Engineer: The site on UPF0102 protein ENW51_03355, from a Candidatus Aminicenantes bacterium, combines a strand with backbone groups available for hydrogen bonding, hydrophobic side chains, and charges of both signs. How does a minibinder suit all three?

The target is: MENHLPKKTESILTSSHSRQELGQRGEDIACHYLEQKGYKIIARRFRYHRAEIDIIARKGSVLVFIEVKTRRHDEFGYPEESVRKAKKDKLREAALGFLSEKRERSSEYRFDILSILLKSEREYEIAHFEDVF

The starting binder is: EEEEEMKEIEKRMEKLAKEMGEEKFKKAYKKAYKLMKKAIFISVTEKPSEEGEEEEEEEEGEVEVEPTAATLQTFLYLLQVLLLALQ

Predicted starting complex, target first:
């Protein structure tokens, strides 16, 4: 209960919170979750031409390309820009770019989505959808 | 309240179904449902930083498609991804 200071103090749930700050919090949560599940984080916000993958991680012999979607509890649905970012063709393009630029050896590839719902500064829910595409 | 939230989410799903057409919506719905069944769900409550204690109050496992605002919101997101991002 922090009724005497909004700090950025403001709750991450305030409407004045920037979209960029919300996304960064979600990515931090996502990476922590992935590491706890035995993934090794290889790259964050990997960009190739006009495409971007939020997280690239490895679990065993599988290279996993991960889109992170973060929302506040008071949002119903997602802005169109956020949904378009998850477009399959863009994710595939960035993944191919990563494989060509990095010498990552992998026998299998998959695309996952991590949906993160921020309920408060200290409460959140994660939904991890494996092999979506 | 949660119940009003769930009703609003359901209305948005109905609107999405009308906009995309029955066949497309049905196909996306079935895929989203399969993804929800196989998804890993975790709820986390962190303790204040000065405690330094790790918090692991969570449930993992199969989703039985529970009717909560959170699960419906996630389901709506999947539908949007499948219907809007894949066209």

Analyst: Every structure and outcome here is predicted, and none is measured. Binder residues 40 to 46 pair with that target strand, while the binder's helices meet target Phe76, Val83, Phe129 and Val132. Each mutant edits the template, the best binder so far, and is compared with it.

Engineer: What happens with serine in place of Glu5 and valine in place of Arg12?

Analyst: The ranking hardly moves, so the template stays. Ser5 still touches target Phe76, while Val12 shifts from that ring to target Pro79. Neither long charged side chain appears essential.

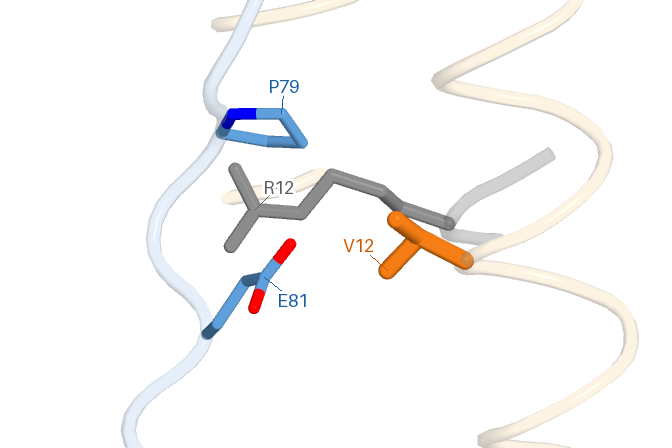
Valine (orange) in place of Arg12 (gray, old binder overlaid on the new pose), with target Pro79 and Glu81 in blue. Here and below, any dashes link polar atoms that lie close in one sampled model; the text counts only contacts that most of the models share.

Engineer: And arginine in place of both Leu35 and Glu56?

Analyst: That scores below the template. Arg35 trades nonpolar contact with target Val132 for a hydrogen bond to the backbone of target Asp131, and position 56 loses its hydrogen bond to target Gln36. Either edit could be responsible.

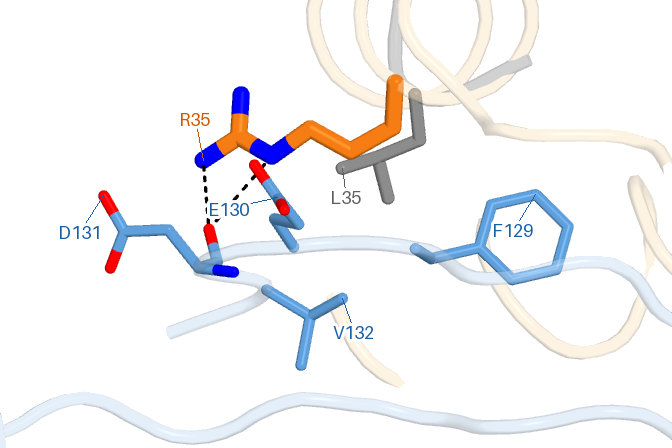
Arginine in place of Leu35, with target Phe129, Asp131 and Val132.

Engineer: What about tryptophan in place of both Ile42 and Gln73?

Analyst: Predicted affinity is about the same. Trp42 keeps its backbone pairing and spreads across target Tyr33, Lys37 and Ile126. Trp73 leaves target Glu75 and Phe76 for Lys69 and Arg71, while binder Thr74 loses its hydrogen bond to that arginine. Gains and losses may cancel.

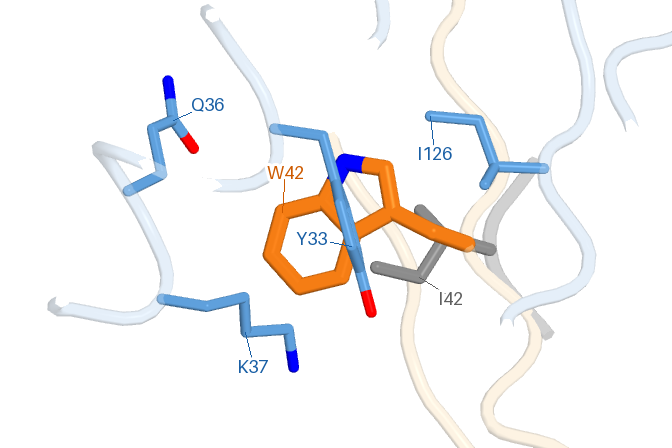
Tryptophan in place of Ile42, with target Tyr33, Lys37 and Ile126.

Engineer: Glycine in place of Phe41, with methionine in place of Val44?

Analyst: This mutant ranks far lower, and no reliable bound arrangement emerges. In the template, Phe41 rests against target Ala127, and Val44 pairs with target Tyr124. Glycine removes the ring and loosens the backbone, while methionine lacks valine's strand-favoring branch. The pairing plausibly fails, though the two effects cannot be separated.

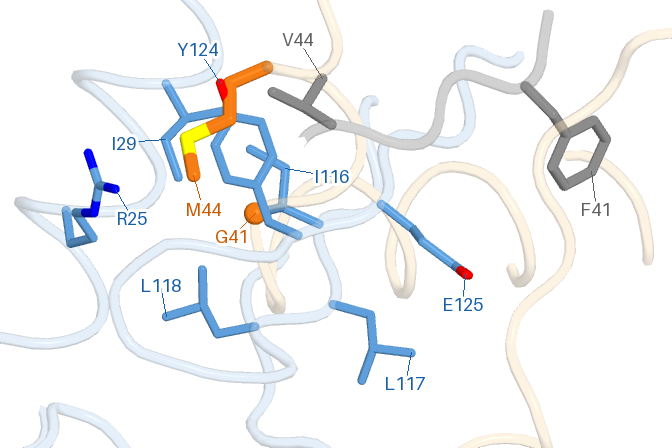
Methionine in place of Val44 and glycine in place of Phe41, overlaid on the earlier pose, with target Leu117, Tyr124 and Glu125.

Engineer: How do methionine in place of Arg12 and leucine in place of Ala70 fare?

Analyst: They score roughly level with the template. Leu70 settles against target Leu117, which alanine only grazes, but position 12 lets go of target Phe76, and binder Gln73 loses its hydrogen bond to target Glu75.

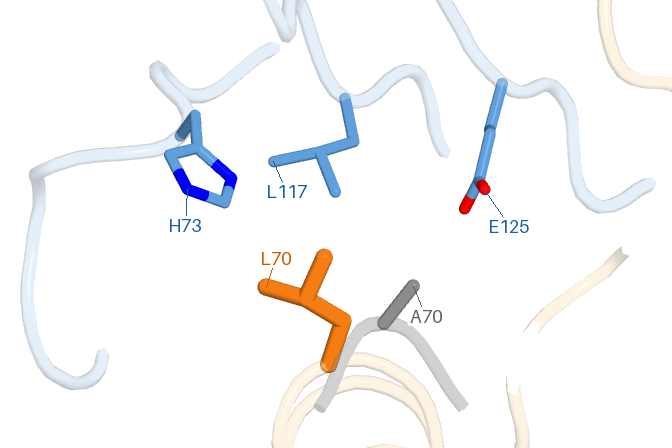
Leucine in place of Ala70, with target His73, Leu117 and Glu125.

Engineer: Isoleucine in place of Arg12, and phenylalanine in place of Leu35?

Analyst: Predicted affinity decreases. Ile12 retains contact with target Phe76, as Phe35 does with target Val132, and the binder's third helix even gains packing. The contacts do not explain the drop.

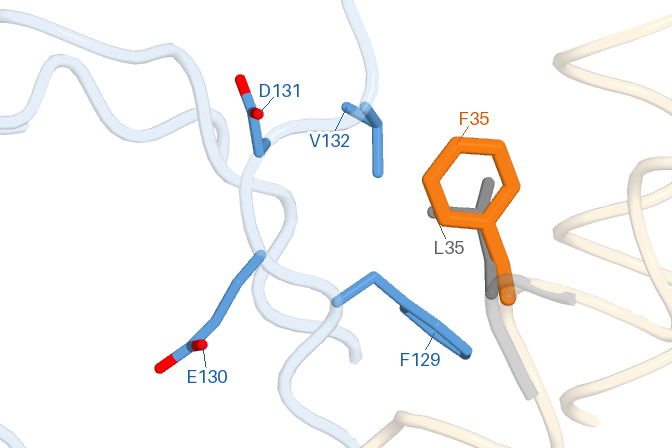
Phenylalanine in place of Leu35, with target Phe129 and Val132.

Engineer: What comes of valine in place of Ile42 and leucine in place of Gln73?

Analyst: The rank is essentially unchanged. Valine, branched like isoleucine, preserves the contact with target Tyr33 and the pairing with target Ile126. Leu73 gives up the hydrogen bond to target Glu75 but lies against target Arg71 and Phe76, which may compensate.

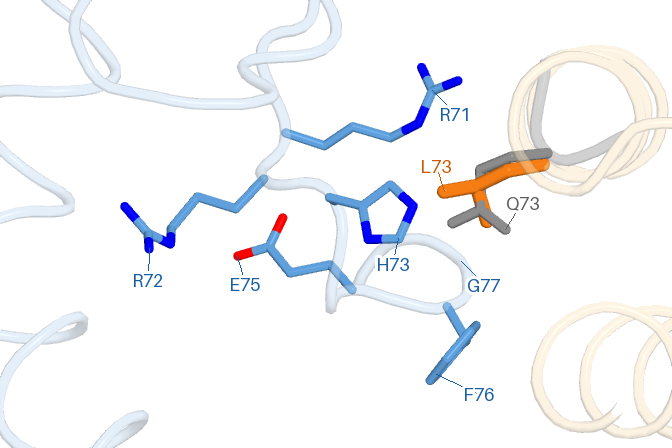
Leucine in place of Gln73, with target Arg71, Glu75 and Phe76.

Engineer: And threonine in place of Ile40, with proline in place of Glu46?

Analyst: This scores above the template and replaces it. Thr40 keeps the backbone bond to target His128. Pro46 sits against target Arg122 and Glu123, giving up glutamate's salt bridge to target Arg25, backbone bond to Arg122 and contact with Tyr124. Elsewhere, binder Glu54 gains a salt bridge to target Arg122, and binder Gln73 a hydrogen bond to target Arg71. Proline may usefully stiffen the strand's end, but neither edit can be credited alone.

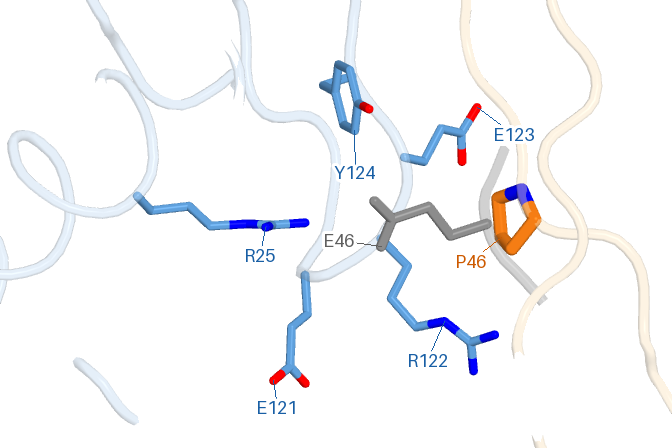
Proline in place of Glu46, with target Arg25, Arg122, Glu123 and Tyr124.

Engineer: Glutamate in place of Arg12, plus leucine in place of Glu54?

Analyst: There is little change in predicted affinity. Glu12 loses touch with target Phe76. Leu54 stays against target Arg122 without the salt bridge, suggesting that this charge pair is dispensable.

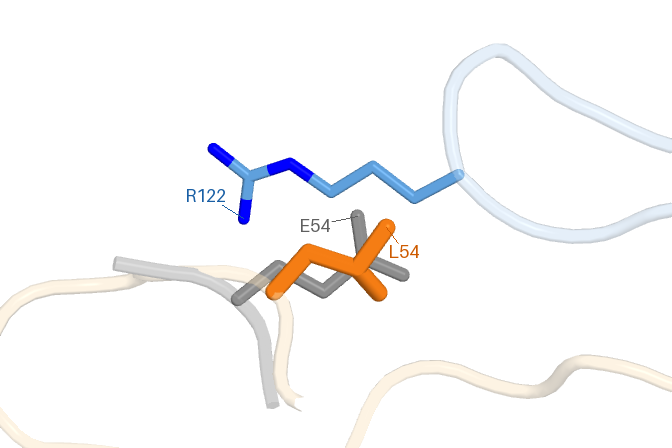
Leucine in place of Glu54, with target Arg122.

Engineer: What about serine in place of Thr40 and leucine in place of Ala69?

Analyst: The mutant ranks alongside the template. Ser40 bonds to target His128 through the backbone, which needs no threonine methyl group. Ala69 only brushes target Arg71, and the larger leucine finds no lasting partner.

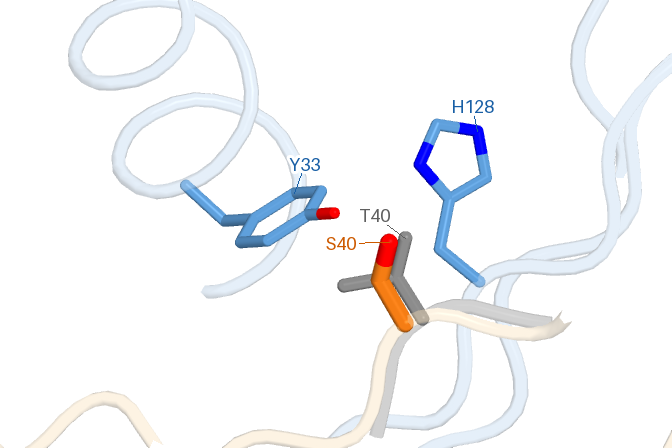
Serine in place of Thr40, with target Tyr33 and His128.

Engineer: Aspartate in place of Ala70, and lysine in place of Tyr77?

Analyst: Together they rank lower. Tyr77 lies among target Lys69, Tyr78, Val83 and Ile113, whereas lysine retains only the like-charged Lys69. Asp70 gains a backbone hydrogen bond to target Arg71 and contact with target Leu117, but brings negative charge near target Glu125. Lost ring packing and repulsion are both plausible costs.

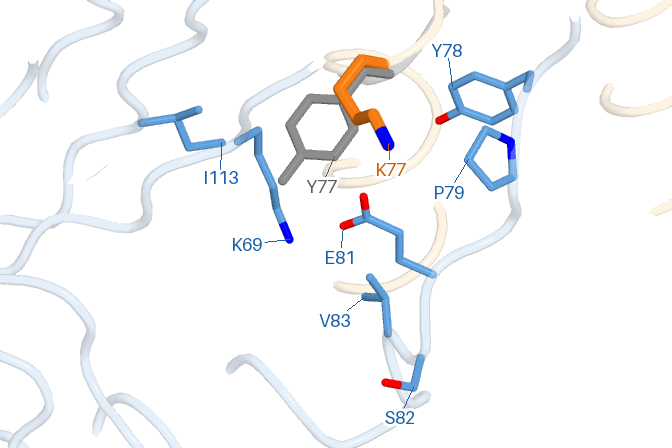
Lysine in place of Tyr77, with target Lys69, Tyr78, Val83 and Ile113.

Engineer: How about proline in place of Arg12, with aspartate in place of Glu53?

Analyst: The pair scores below the template. Position 12 loses target Phe76, and position 53 its faint contact with target Arg122. Binder Gln73 and Tyr77 also shed contacts. Other mutants lose that Phe76 contact without penalty, so proline disturbing the first helix is a likelier cause, though unproven.

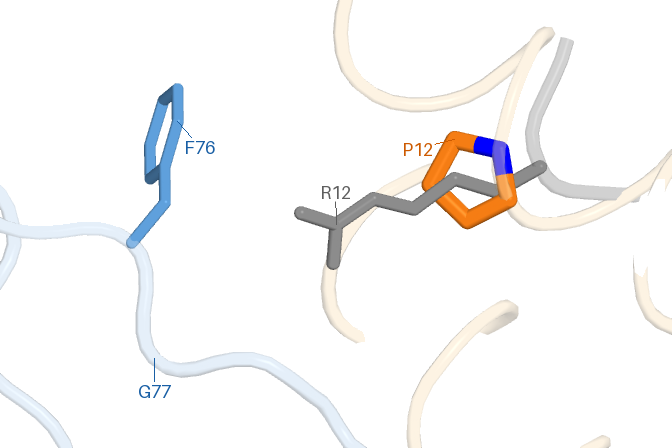
Proline in place of Arg12, with target Phe76 and Gly77.

Engineer: Tyrosine in place of Leu35, and phenylalanine in place of Ile42?

Analyst: Predicted affinity decreases with these. Tyr35 adds hydrogen bonds to the target backbone at Asp131 and Val132, but binder Lys31 loses its own there. Phe42 keeps isoleucine's contacts and adds packing against target Ile126. Since tryptophan appears tolerated at 42, suspicion falls on position 35, where leucine may fit better than bulkier residues.

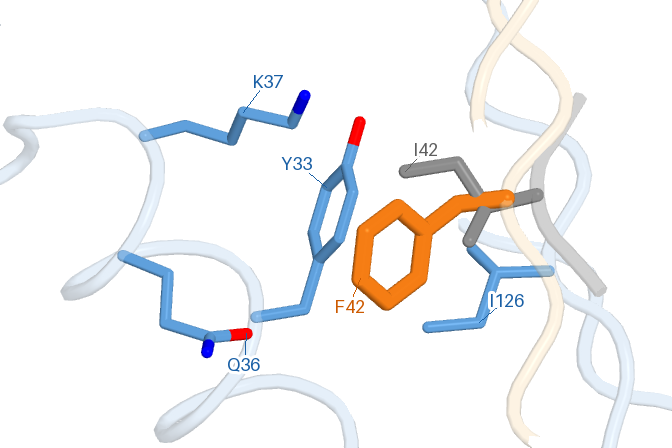
Phenylalanine in place of Ile42, with target Tyr33 and Ile126.

Engineer: What follows from valine in place of Ala70 and phenylalanine in place of Leu82?

Analyst: The design ranks lower. Val70 only skims target Glu125, while Phe82 makes fuller contact with target Val132 than leucine does. These contacts offer no clear explanation, though valine's weaker preference for helices might contribute.

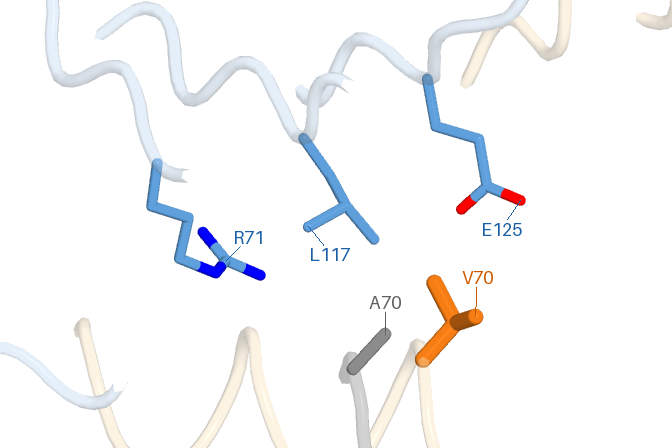
Valine in place of Ala70, with target Arg71, Leu117 and Glu125.

Engineer: Arginine in place of Ile42, with leucine in place of Glu54?

Analyst: It is roughly a tie with the template. Arg42 keeps the backbone pairing and the contact with target Tyr33. Its new hydrogen bond to target Gln36 may be offset by the positive charge of nearby target Lys37. Leu54 leaves target Arg122 at no evident cost.

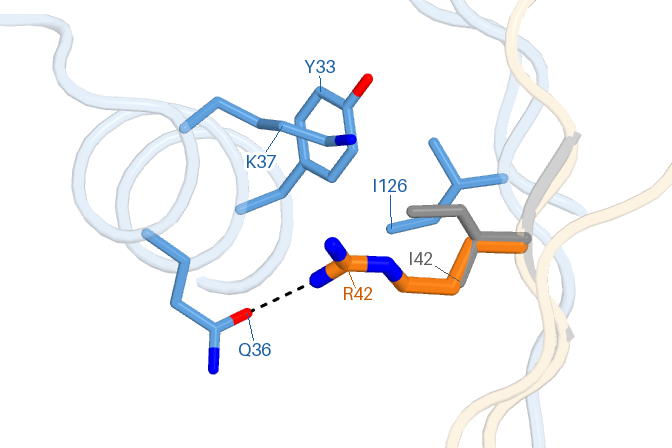
Arginine in place of Ile42, with target Tyr33, Gln36 and Lys37.

Engineer: And phenylalanine in place of Tyr77, with arginine in place of Leu82?

Analyst: That mutant scores below the template. Phe77 keeps tyrosine's partners and adds target Ser82. Arg82 hydrogen-bonds to the backbone of target Val132, while binder Lys31 loses that bond and binder Gln73 loses target Arg71. The cost could lie in the missing hydroxyl or in putting charge at a formerly nonpolar position.

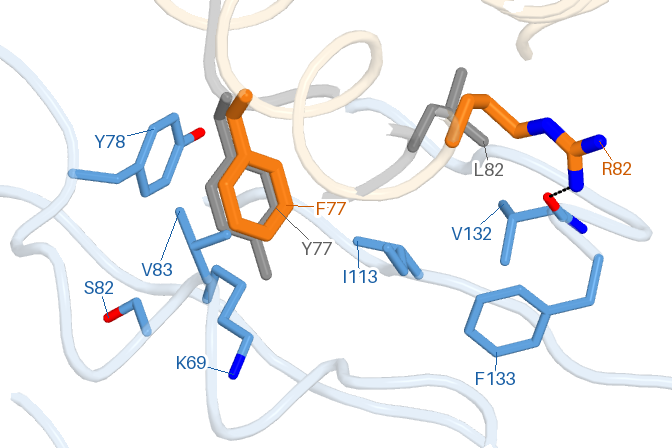
Phenylalanine in place of Tyr77 and arginine in place of Leu82, with target Lys69, Tyr78, Val83 and Val132.

Engineer: What about serine in place of Glu1 and lysine in place of Glu8?

Analyst: Predicted affinity increases, and this becomes the template. Neither new residue holds a stable target contact. Position 8 loses target Phe76, and binder Glu54 loses packing against target Arg122, so the contacts do not account for the gain. Easing charge repulsion in the binder's acidic opening stretch is one possibility.

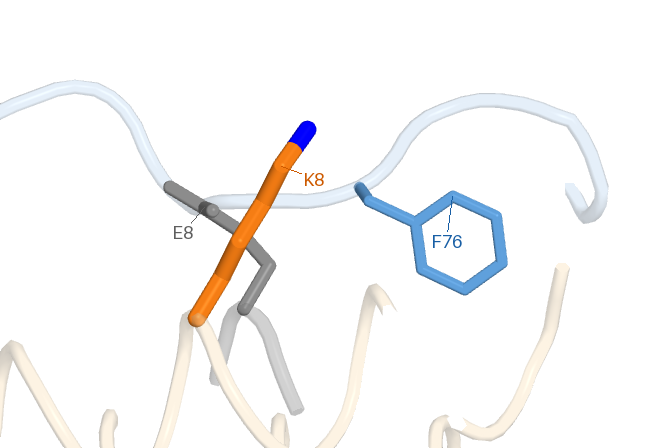
Lysine in place of Glu8, with target Phe76.

Engineer: Isoleucine in place of Glu5, and asparagine in place of Pro46?

Analyst: The ranking holds about steady. Ile5 meets target Phe76 as glutamate does. Asn46 exchanges proline's packing against target Arg122 and Glu123 for a backbone bond to Arg122, so proline does not seem uniquely suitable.

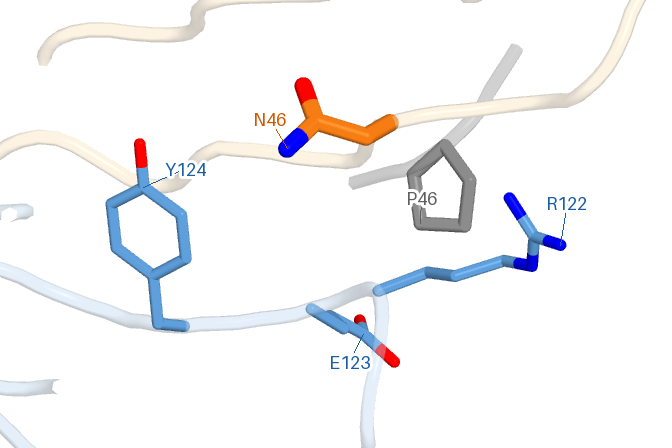
Asparagine in place of Pro46, with target Arg122, Glu123 and Tyr124.

Engineer: How do lysine in place of the binder's Tyr33 and histidine in place of Ser43 fare?

Analyst: They leave predicted affinity much as it is. Binder position 33 has no persistent target contact either way. His43 hydrogen-bonds to target Glu123 and leans on target Glu125, which serine scarcely reaches, yet no net benefit shows.

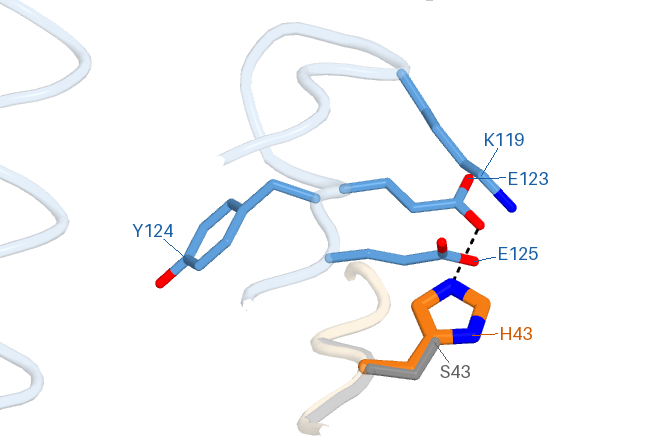
Histidine in place of Ser43, with target Glu123, Tyr124 and Glu125.

Engineer: Which design is best overall?

Analyst: It carries serine in place of Glu1, lysine in place of Glu8, threonine in place of Ile40 and proline in place of Glu46. It ranks far higher than the start, with a confidently predicted interface.

Its sequence is: SEEEEMKKIEKRMEKLAKEMGEEKFKKAYKKAYKLMKKATFISVTPKPSEEGEEEEEEEEGEVEVEPTAATLQTFLYLLQVLLLALQ

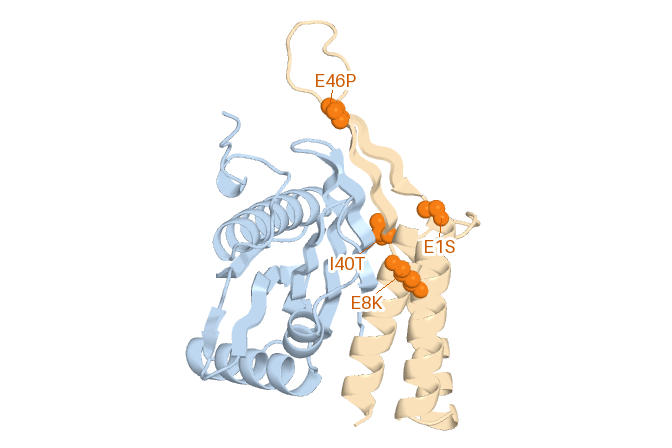
The final complex, with the target pale blue, the binder pale orange and side chains that differ from the start as orange spheres.

Engineer: So what does this target want from a binder?

Analyst: The predictions favor a binder strand whose positions 40, 42 and 44 pair with target His128, Ile126 and Tyr124. Aromatic Phe41 and branched Val44 are best kept. Position 40 accepts small polar residues, position 42 takes varied side chains that can lie against target Tyr33, and position 46 accommodates proline or asparagine.

On the binder's helices, they favor nonpolar coverage: Leu35 against target Val132, Met36 and Leu78 against target Phe129, Val81 and Ala85 against target Phe133, and the Tyr77 ring among target Lys69, Tyr78, Val83 and Ile113. A less acidic start to the chain may also help.

Because the edits come in pairs, the cautions are inferences. The predictions disfavor changes that may weaken the strand, proline within the first helix, bulkier replacements for Leu35 or Leu82, and lysine at 77 combined with an acid near target Glu125. They favor preserving the paired backbone and fitted hydrophobic side chains over simply adding contacts.